# Designing a nanobody against ZapA

The target is cell division protein ZapA from a Bacteroidota bacterium.

Target sequence: MESQSIILHIFGRKFPARVSREEAAAVKLAAEEIHAKMKAFKAEYTAQDDIDIAIMCCLDIMTEYLRFKTQTATQTASVLNELSVLEQKLDHTIALSEKN

Starting nanobody, numbered sequentially rather than by an antibody scheme: QVQLVESGGGLVQAGGSLRLSCGASGTDFIPNLMGWYRQASGKQRELVASILSVGMASYADSVKGRFTISRDNAKNTVYLQMNSLKPEDTAVYYCKAVLVRGTTVNSYWGQGTQVTVSS

Structure prediction before any mutation:
């Protein structure tokens, strides 16, 4: 598991990072996506402070992450409930066939 | 595929109010930004107000305190409440939506709605 040094370019700033070979592509892509979002937000907001733009981007990313996290939990609960219903139907059917 | 449709424009006397609406269709994603621009005859299009999906808003200095932007993410709709209207607010008002997906940034515009403020 080798590490490599990379330089991330985000919104005109450079961030040296040492990342594993396995993670390097994901970290580079994350930097590119943050950069694109910050550029898009800077172009639309009259707020001029780059820190405010970064906070807005963090809020947008975290809100989407929290929404995804909630949806995944809800879907998991729904699947577990459906499996429980199917288990009850199977147990009932097995019980009926064993009486005859 | 994203389509924006504005409504609510019209003729109003100075000091009056109007409310603009803009619905976005053709996407399952909530636009990261929505906003209103305006273009007066013979002038460049200018930003009036913009709002993030989380509800943070920004305004041009010329409309602060008079205009309020809001959005309903469930309906993918943005609103502009315009109070204390002045003749200089006369323009075609355009809705804009910005979708940021990964490194891809797409902007979409409505066809515009005319607002005329008479003195």
């Amino acid at each position: 598991m080798e590490s490599q040094s990379i330089i991330l370019h985000i919104f005109g700033r450079k961030f040296p990072a040492r990342v594993s070979r396995e993670e390097a592509a994901a970290v580079k892509l994350a930097a590119e996506e943050i950069h694109a979002k910050m550029k898009a937000f800077k172009a639309e907001y009259t707020a001029q402070d780059d820190i405010d733009i970064a906070i807005m981007c963090c809020l947008d990313i975290m809100t989407e992450y929290l929404r995804f996290k909630t949806q995944t939990a809800t879907q998991t609960a729904s699947v577990l409930n459906e499996l429980s219903v199917l288990e009850q139907k199977l147990d009932h059917t097995i019980a009926l066939s064993e009486k005859n | 595929q994203v389509q924006l449709v504005e409504s609510g424009g019209g003729l109003v006397q100075a000091g009056g109010s109007l409310r603009l609406s803009c619905g976005a269709s053709g996407t399952d994603f909530i636009p990261n930004l929505m906003g209103w621009y305006r273009q007066a005859s013979g002038k460049q299009r200018e930003l009036v107000a913009s709002i993030l999906s989380v509800g943070m808003a920004s305004y041009a200095d010329s409309v602060k305190g008079r205009f309020t932007i809001s959005r309903d993410n469930a309906k993918n709709t943005v609103y502009l409440q315009m109070n204390s209207l002045k003749p200089e607010d006369t323009a075609v008002y355009y809705c804009k939506a910005v979708l940021v997906r990964g490194t891809t940034v797409n902007s979409y515009w409505g066809q515009g709605t005319q607002v005329t403020v008479s003195s």

All structures and binding effects described here are computed, not measured.

## Contacts across the CDR loops

Next to the starting design, which serves as the reference, the V100E/T103N candidate is predicted to bind the target far worse. In the reference, CDR3 residue Val100 rests against target Lys37, and binder Thr103 against target Glu32 and Glu33. The candidate has no reliable bound arrangement. A glutamate near a lysine may look attractive, but no such pairing can be established here, and the loss cannot be assigned to either substitution.

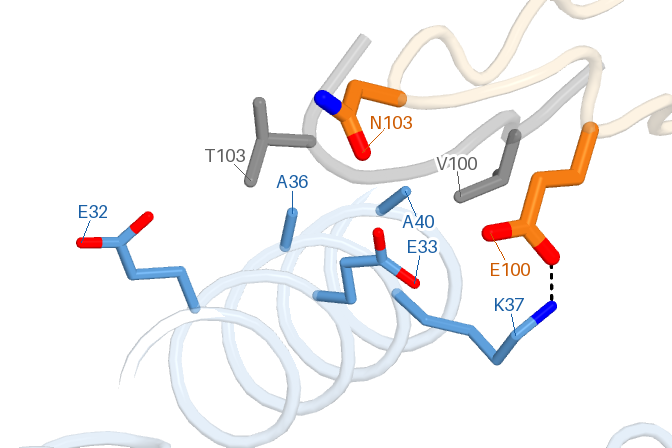
V100E/T103N, with old side chains in gray, new ones in orange, and target residues, including Glu32, Glu33 and Lys37, in blue. Only one of the repeated predictions is pictured each time, with dashes for its possible hydrogen bonds; a bond that most other predictions lack is treated as absent in the text.

With N32Y in CDR1, the complex is expected to form less readily. Binder Asn32 lies against target Phe41 and hydrogen-bonds to target Asp60, whereas the tyrosine keeps no stable contact. The large ring probably fits poorly where a short amide serves both neighbors.

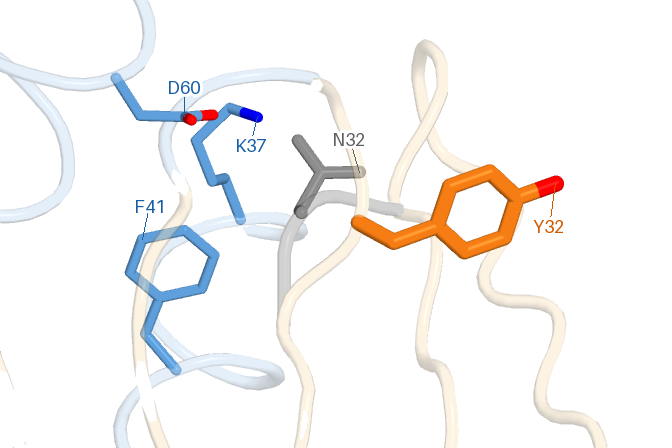
N32Y beside target Lys37, Phe41 and Asp60.

Introducing M56F/S58N into CDR2 leaves predicted affinity about the same. Binder Met56 touches the target's own Met56; phenylalanine keeps that contact, reaches target Leu59 and makes a backbone hydrogen bond to target Tyr45. Binder Asn58 lies against Tyr45 as the serine does, and adds a hydrogen bond to the backbone of target Glu44. The added contacts bring no clear benefit, so the reference stands.

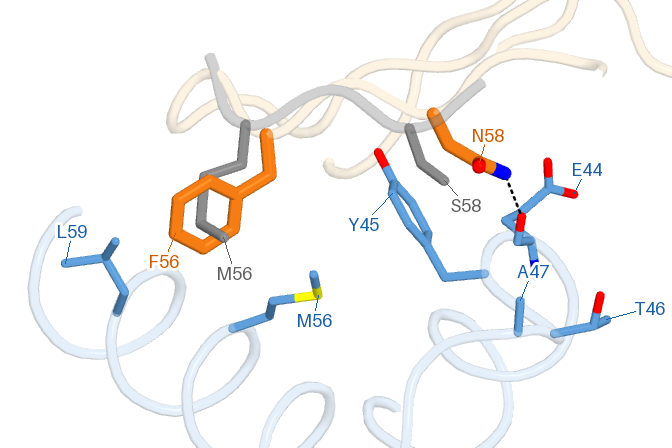
M56F/S58N with target Glu44, Tyr45, Met56 and Leu59.

Compared with the reference, the S53R candidate is predicted to bind better. In CDR2, Ser53 offers a hydrogen bond to target Asp60, while arginine forms salt bridges with both Asp60 and Glu64 of the target. These acids lie about one helical turn apart, a spacing that a long, positively charged side chain can span. The pairing apparently outweighs any repulsion from nearby target Lys37, and this candidate becomes the reference.

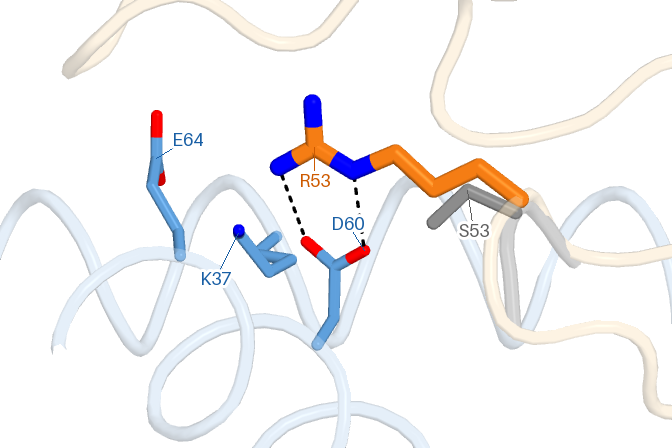
S53R among target Lys37, Asp60 and Glu64.

After V100L in CDR3, the modelled complex forms less readily. Leucine keeps the valine's contact with target Lys37 and extends to target Ala40 and Phe41, but binder Val105 loses its hold on Ala40. In CDR2, Ser50 trades its contacts with target Tyr45 for a hydrogen bond to the backbone of target Glu44, and Ala57 gains a backbone hydrogen bond to Tyr45. The extra bulk may shift the binder enough to cost more than it gains.

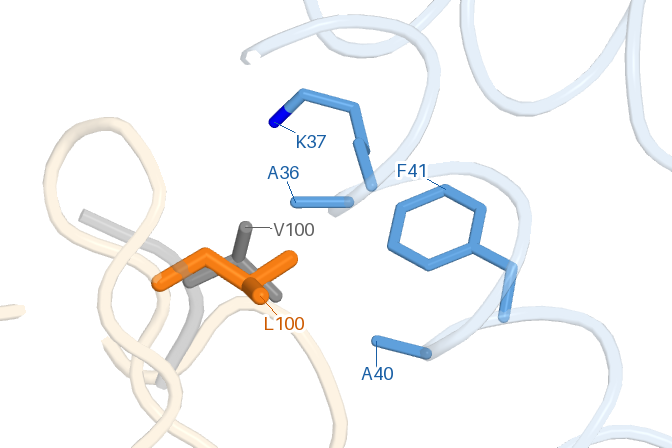
V100L beside target Lys37, Ala40 and Phe41.

Introducing M56F alone keeps the computed affinity about level. The binder's phenylalanine again adds target Leu59 to the contact with target Met56, and both it and binder Ser50 gain backbone hydrogen bonds to target Tyr45. This nonpolar patch seems to accept either side chain, and methionine stays.

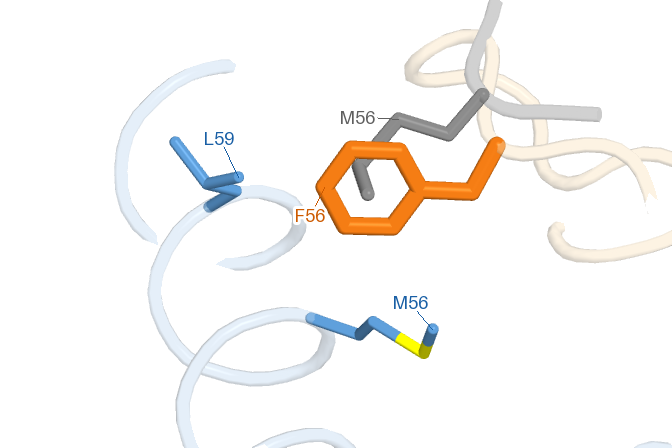
Binder M56F with target Met56 and Leu59.

## CDR1 beside target Phe41 and Asp60

Relative to the reference, the N32H candidate is expected to bind worse. Histidine only grazes target Lys37, Phe41 and Asp60, giving up the asparagine's packing and hydrogen bond. Although histidine can donate hydrogen bonds, its ring probably cannot present a donor in the same place.

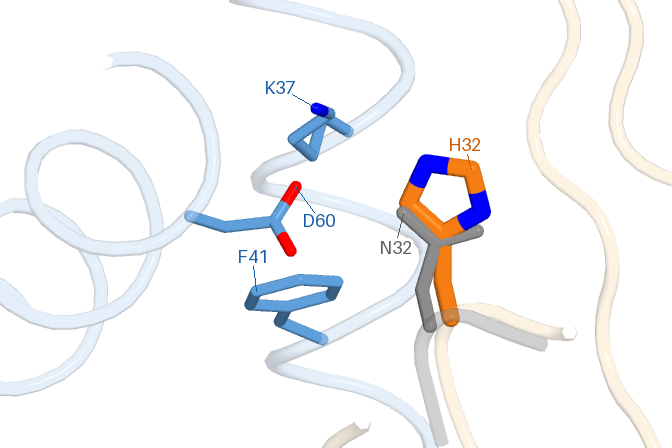
N32H near target Lys37, Phe41 and Asp60.

With N32E, the complex is predicted to form less readily. Glutamate retains the contact with target Phe41 and gains a salt bridge to target Lys37, while binder Ser50 and Arg53 add contacts with target Tyr45 and Glu64, respectively. However, a negative charge now sits beside target Asp60, where asparagine donates a hydrogen bond. Tyrosine, histidine and glutamate all lose that bond, which suggests why Asn32 is preferred.

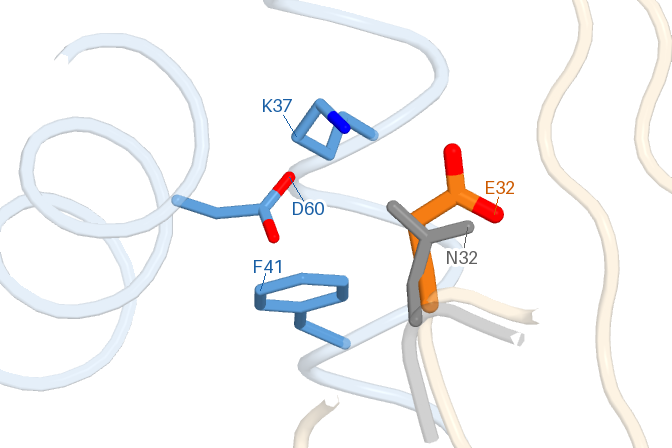
N32E with target Lys37, Phe41 and Asp60.

## Around target Glu44 and Tyr45

Introducing S50K/K96R raises the binder's predicted affinity. In CDR2, Lys50 lies against target Tyr45 as serine does, but hydrogen-bonds to the backbone of target Glu44 instead of to the tyrosine. In CDR3, Arg96 preserves the lysine's salt bridge to Glu44, though not its packing. Binder Leu33, Tyr37 and Ser58 give up interactions with target Phe41, Glu44 and Tyr45, respectively. The contacts do not readily explain the gain, and neither substitution can take sole credit. Both join Arg53 in the new reference.

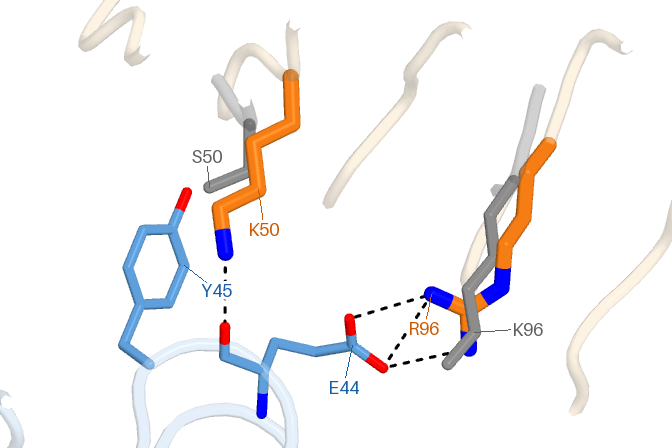
S50K/K96R beside target Glu44 and Tyr45.

Next to this reference, the K50L/V100R candidate is computed to bind far worse, and it cannot be placed on the target with confidence. Leucine has no side-chain donor to replace the bond from binder Lys50 to the backbone of target Glu44, and arginine would bring positive charge to where binder Val100 meets target Lys37. Either change, or both, could be responsible.

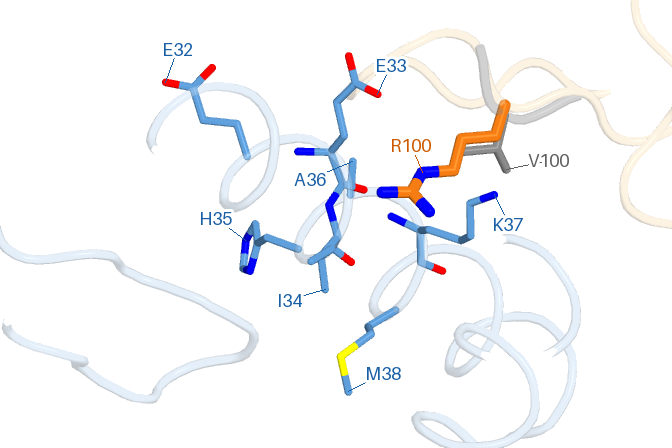
V100R, with the candidate overlaid on the reference's pose, near target Glu33, Ala36 and Lys37.

With M56F/V98L, the modelled complex forms about as readily. Binder Phe56 touches target Tyr45 and Met56, as the methionine now does. In CDR3, Leu98 settles against target Glu44, which valine scarcely reaches. Nonpolar contact with a charged residue may be worth little, and neither substitution is kept.

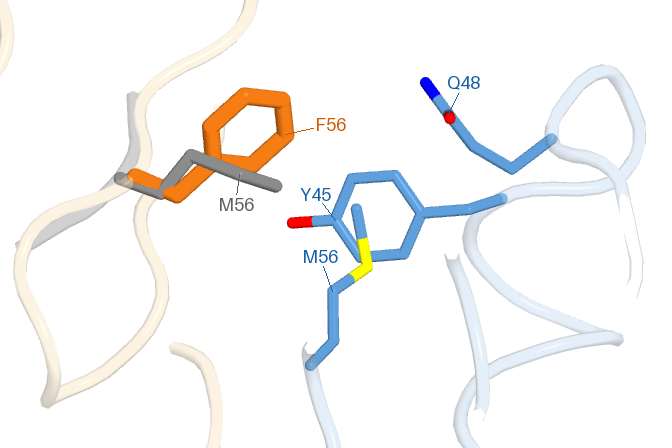
Binder M56F among target Tyr45, Gln48 and Met56.

## CDR2 and the flanking loops

Introducing R53H sharply lowers predicted affinity. Histidine hydrogen-bonds to target Asp60 and rests against it and target Thr63, but the arginine's salt bridges to target Asp60 and Glu64 disappear. Being shorter and mostly uncharged at neutral pH, histidine is probably a poor match for this pair of acids.

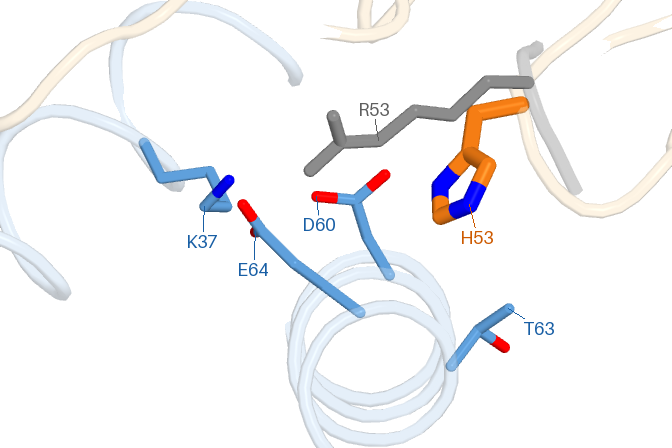
R53H with target Asp60, Thr63 and Glu64.

Compared with the current reference, the M56F/S58N candidate is expected to bind about equally well. Binder Phe56 keeps target Met56 as a partner and exchanges target Tyr45 for Leu59. Binder position 58 only brushes Tyr45 as either serine or asparagine, so it likely has little influence. The reference is unchanged.

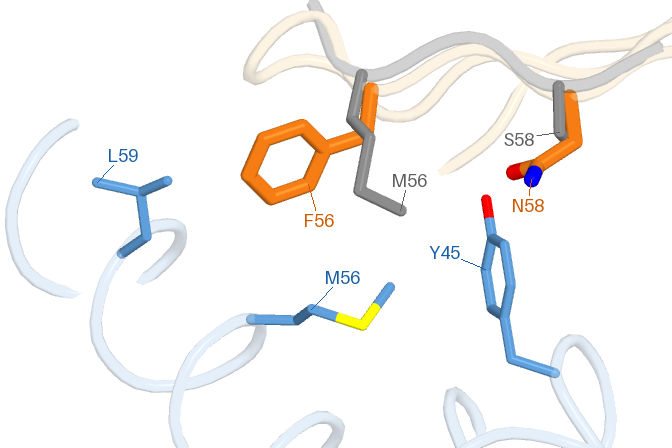
M56F/S58N near target Tyr45, Met56 and Leu59.

After R53T/T103S, the complex is predicted to form far less readily, and no dependable binding geometry emerges. Threonine cannot reproduce the salt bridges from binder Arg53 to target Asp60 and Glu64, while serine removes a methyl group where binder Thr103 meets target Glu32 and Glu33. The R53H result makes the loss of arginine a plausible cause, although T103S may contribute.

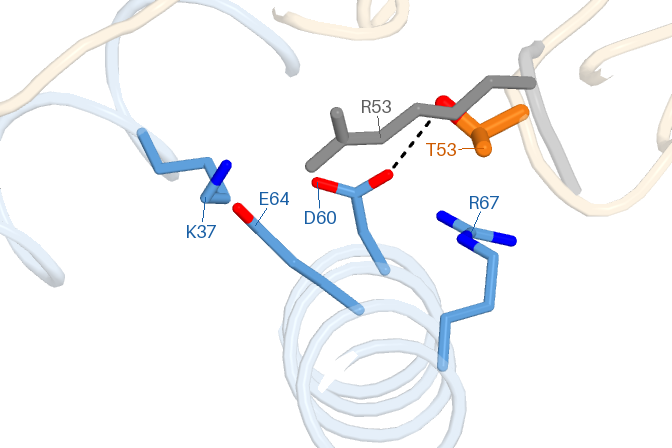
R53T among target Lys37, Asp60, Glu64 and Arg67.

Introducing K50T lowers the computed affinity. Threonine stays against target Tyr45 and hydrogen-bonds to it, much like the original serine, but drops the bond to the backbone of target Glu44. Binder Leu33, Tyr37 and Ser58 recover their earlier contacts without making up the difference. Because binder Arg96 is unchanged, this comparison supports a contribution from Lys50 itself, perhaps through its longer reach to the target backbone.

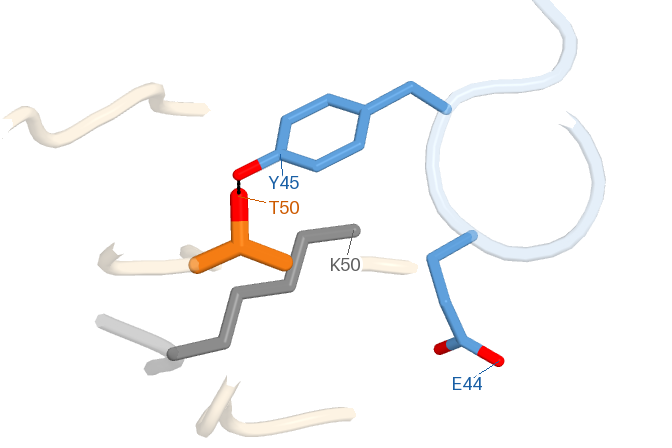
K50T beside target Glu44 and Tyr45.

Next to the reference, a candidate carrying only M56F is predicted to bind about as well. The ring again contacts target Met56 and Leu59, where methionine contacts target Met56 and Tyr45. One nonpolar contact appears to stand in for another, and methionine is retained.

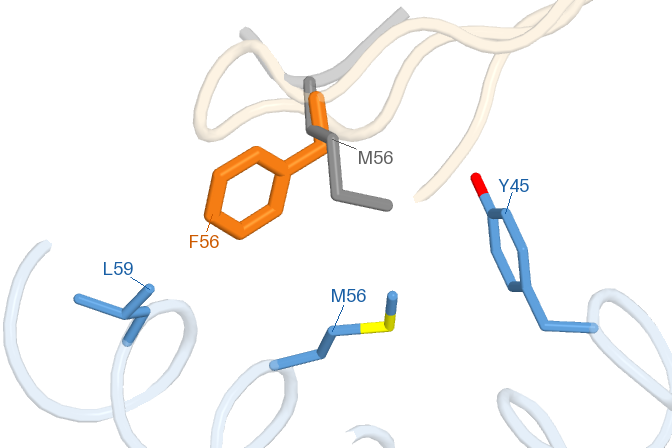
Binder M56F with target Tyr45, Met56 and Leu59.

With I30M/R53H, the modelled complex forms far less readily. In CDR1, Ile30 lies against target Arg67, which methionine hardly meets. Binder His53 makes only glancing contact with target Asp60 and Thr63, and the salt bridges are gone. R53H alone already produces a large predicted loss, so the effect of I30M remains uncertain.

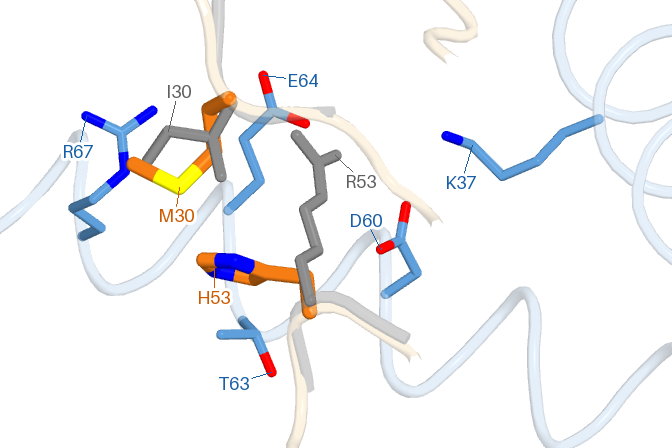
I30M/R53H near target Asp60, Thr63, Glu64 and Arg67.

Introducing G102Q into CDR3 leaves the expected affinity about the same. Glycine skims target Glu33 and Ala36, whereas glutamine lays its side chain against Glu33. The cost of ordering a flexible side chain may offset the added contact, and the substitution is not carried forward.

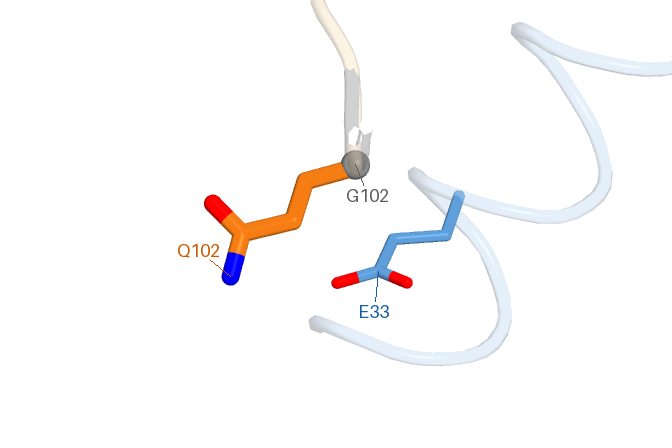
G102Q beside target Glu33.

## The interface as a whole

The best design carries S50K/S53R/K96R. It is predicted to bind far better than the starting nanobody, with moderate confidence in the modelled interface.

Final sequence: QVQLVESGGGLVQAGGSLRLSCGASGTDFIPNLMGWYRQASGKQRELVAKILRVGMASYADSVKGRFTISRDNAKNTVYLQMNSLKPEDTAVYYCRAVLVRGTTVNSYWGQGTQVTVSS

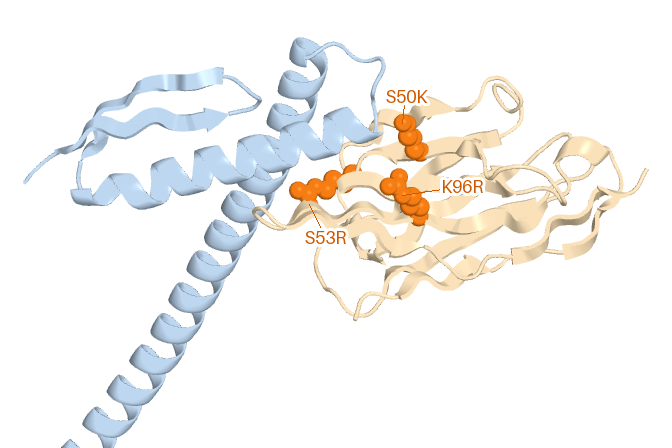
The final complex, with the target in pale blue, the binder in pale orange, and the S50K/S53R/K96R side chains as orange spheres.

The predictions favor long, positively charged binder side chains facing the target's acidic residues: Arg53 bridging Asp60 and Glu64, Arg96 pairing with Glu44, and Lys50 reaching the Glu44 backbone while lying against Tyr45. They also favor a compact amide at binder position 32, against target Phe41 and Asp60, and valine at binder position 100, against target Lys37. Binder Leu33, Leu52, Val54 and Met56 supply nonpolar packing around target Phe41, Tyr45, Met56 and Leu59, with phenylalanine serving equally well at binder position 56.

The predictions argue against rings or negative charge at binder position 32, shorter uncharged residues at 50 and 53, and added bulk at 100. Extra contacts alone do not reliably improve predicted binding; this target appears to reward side chains whose charge, reach and hydrogen bonding match their partners.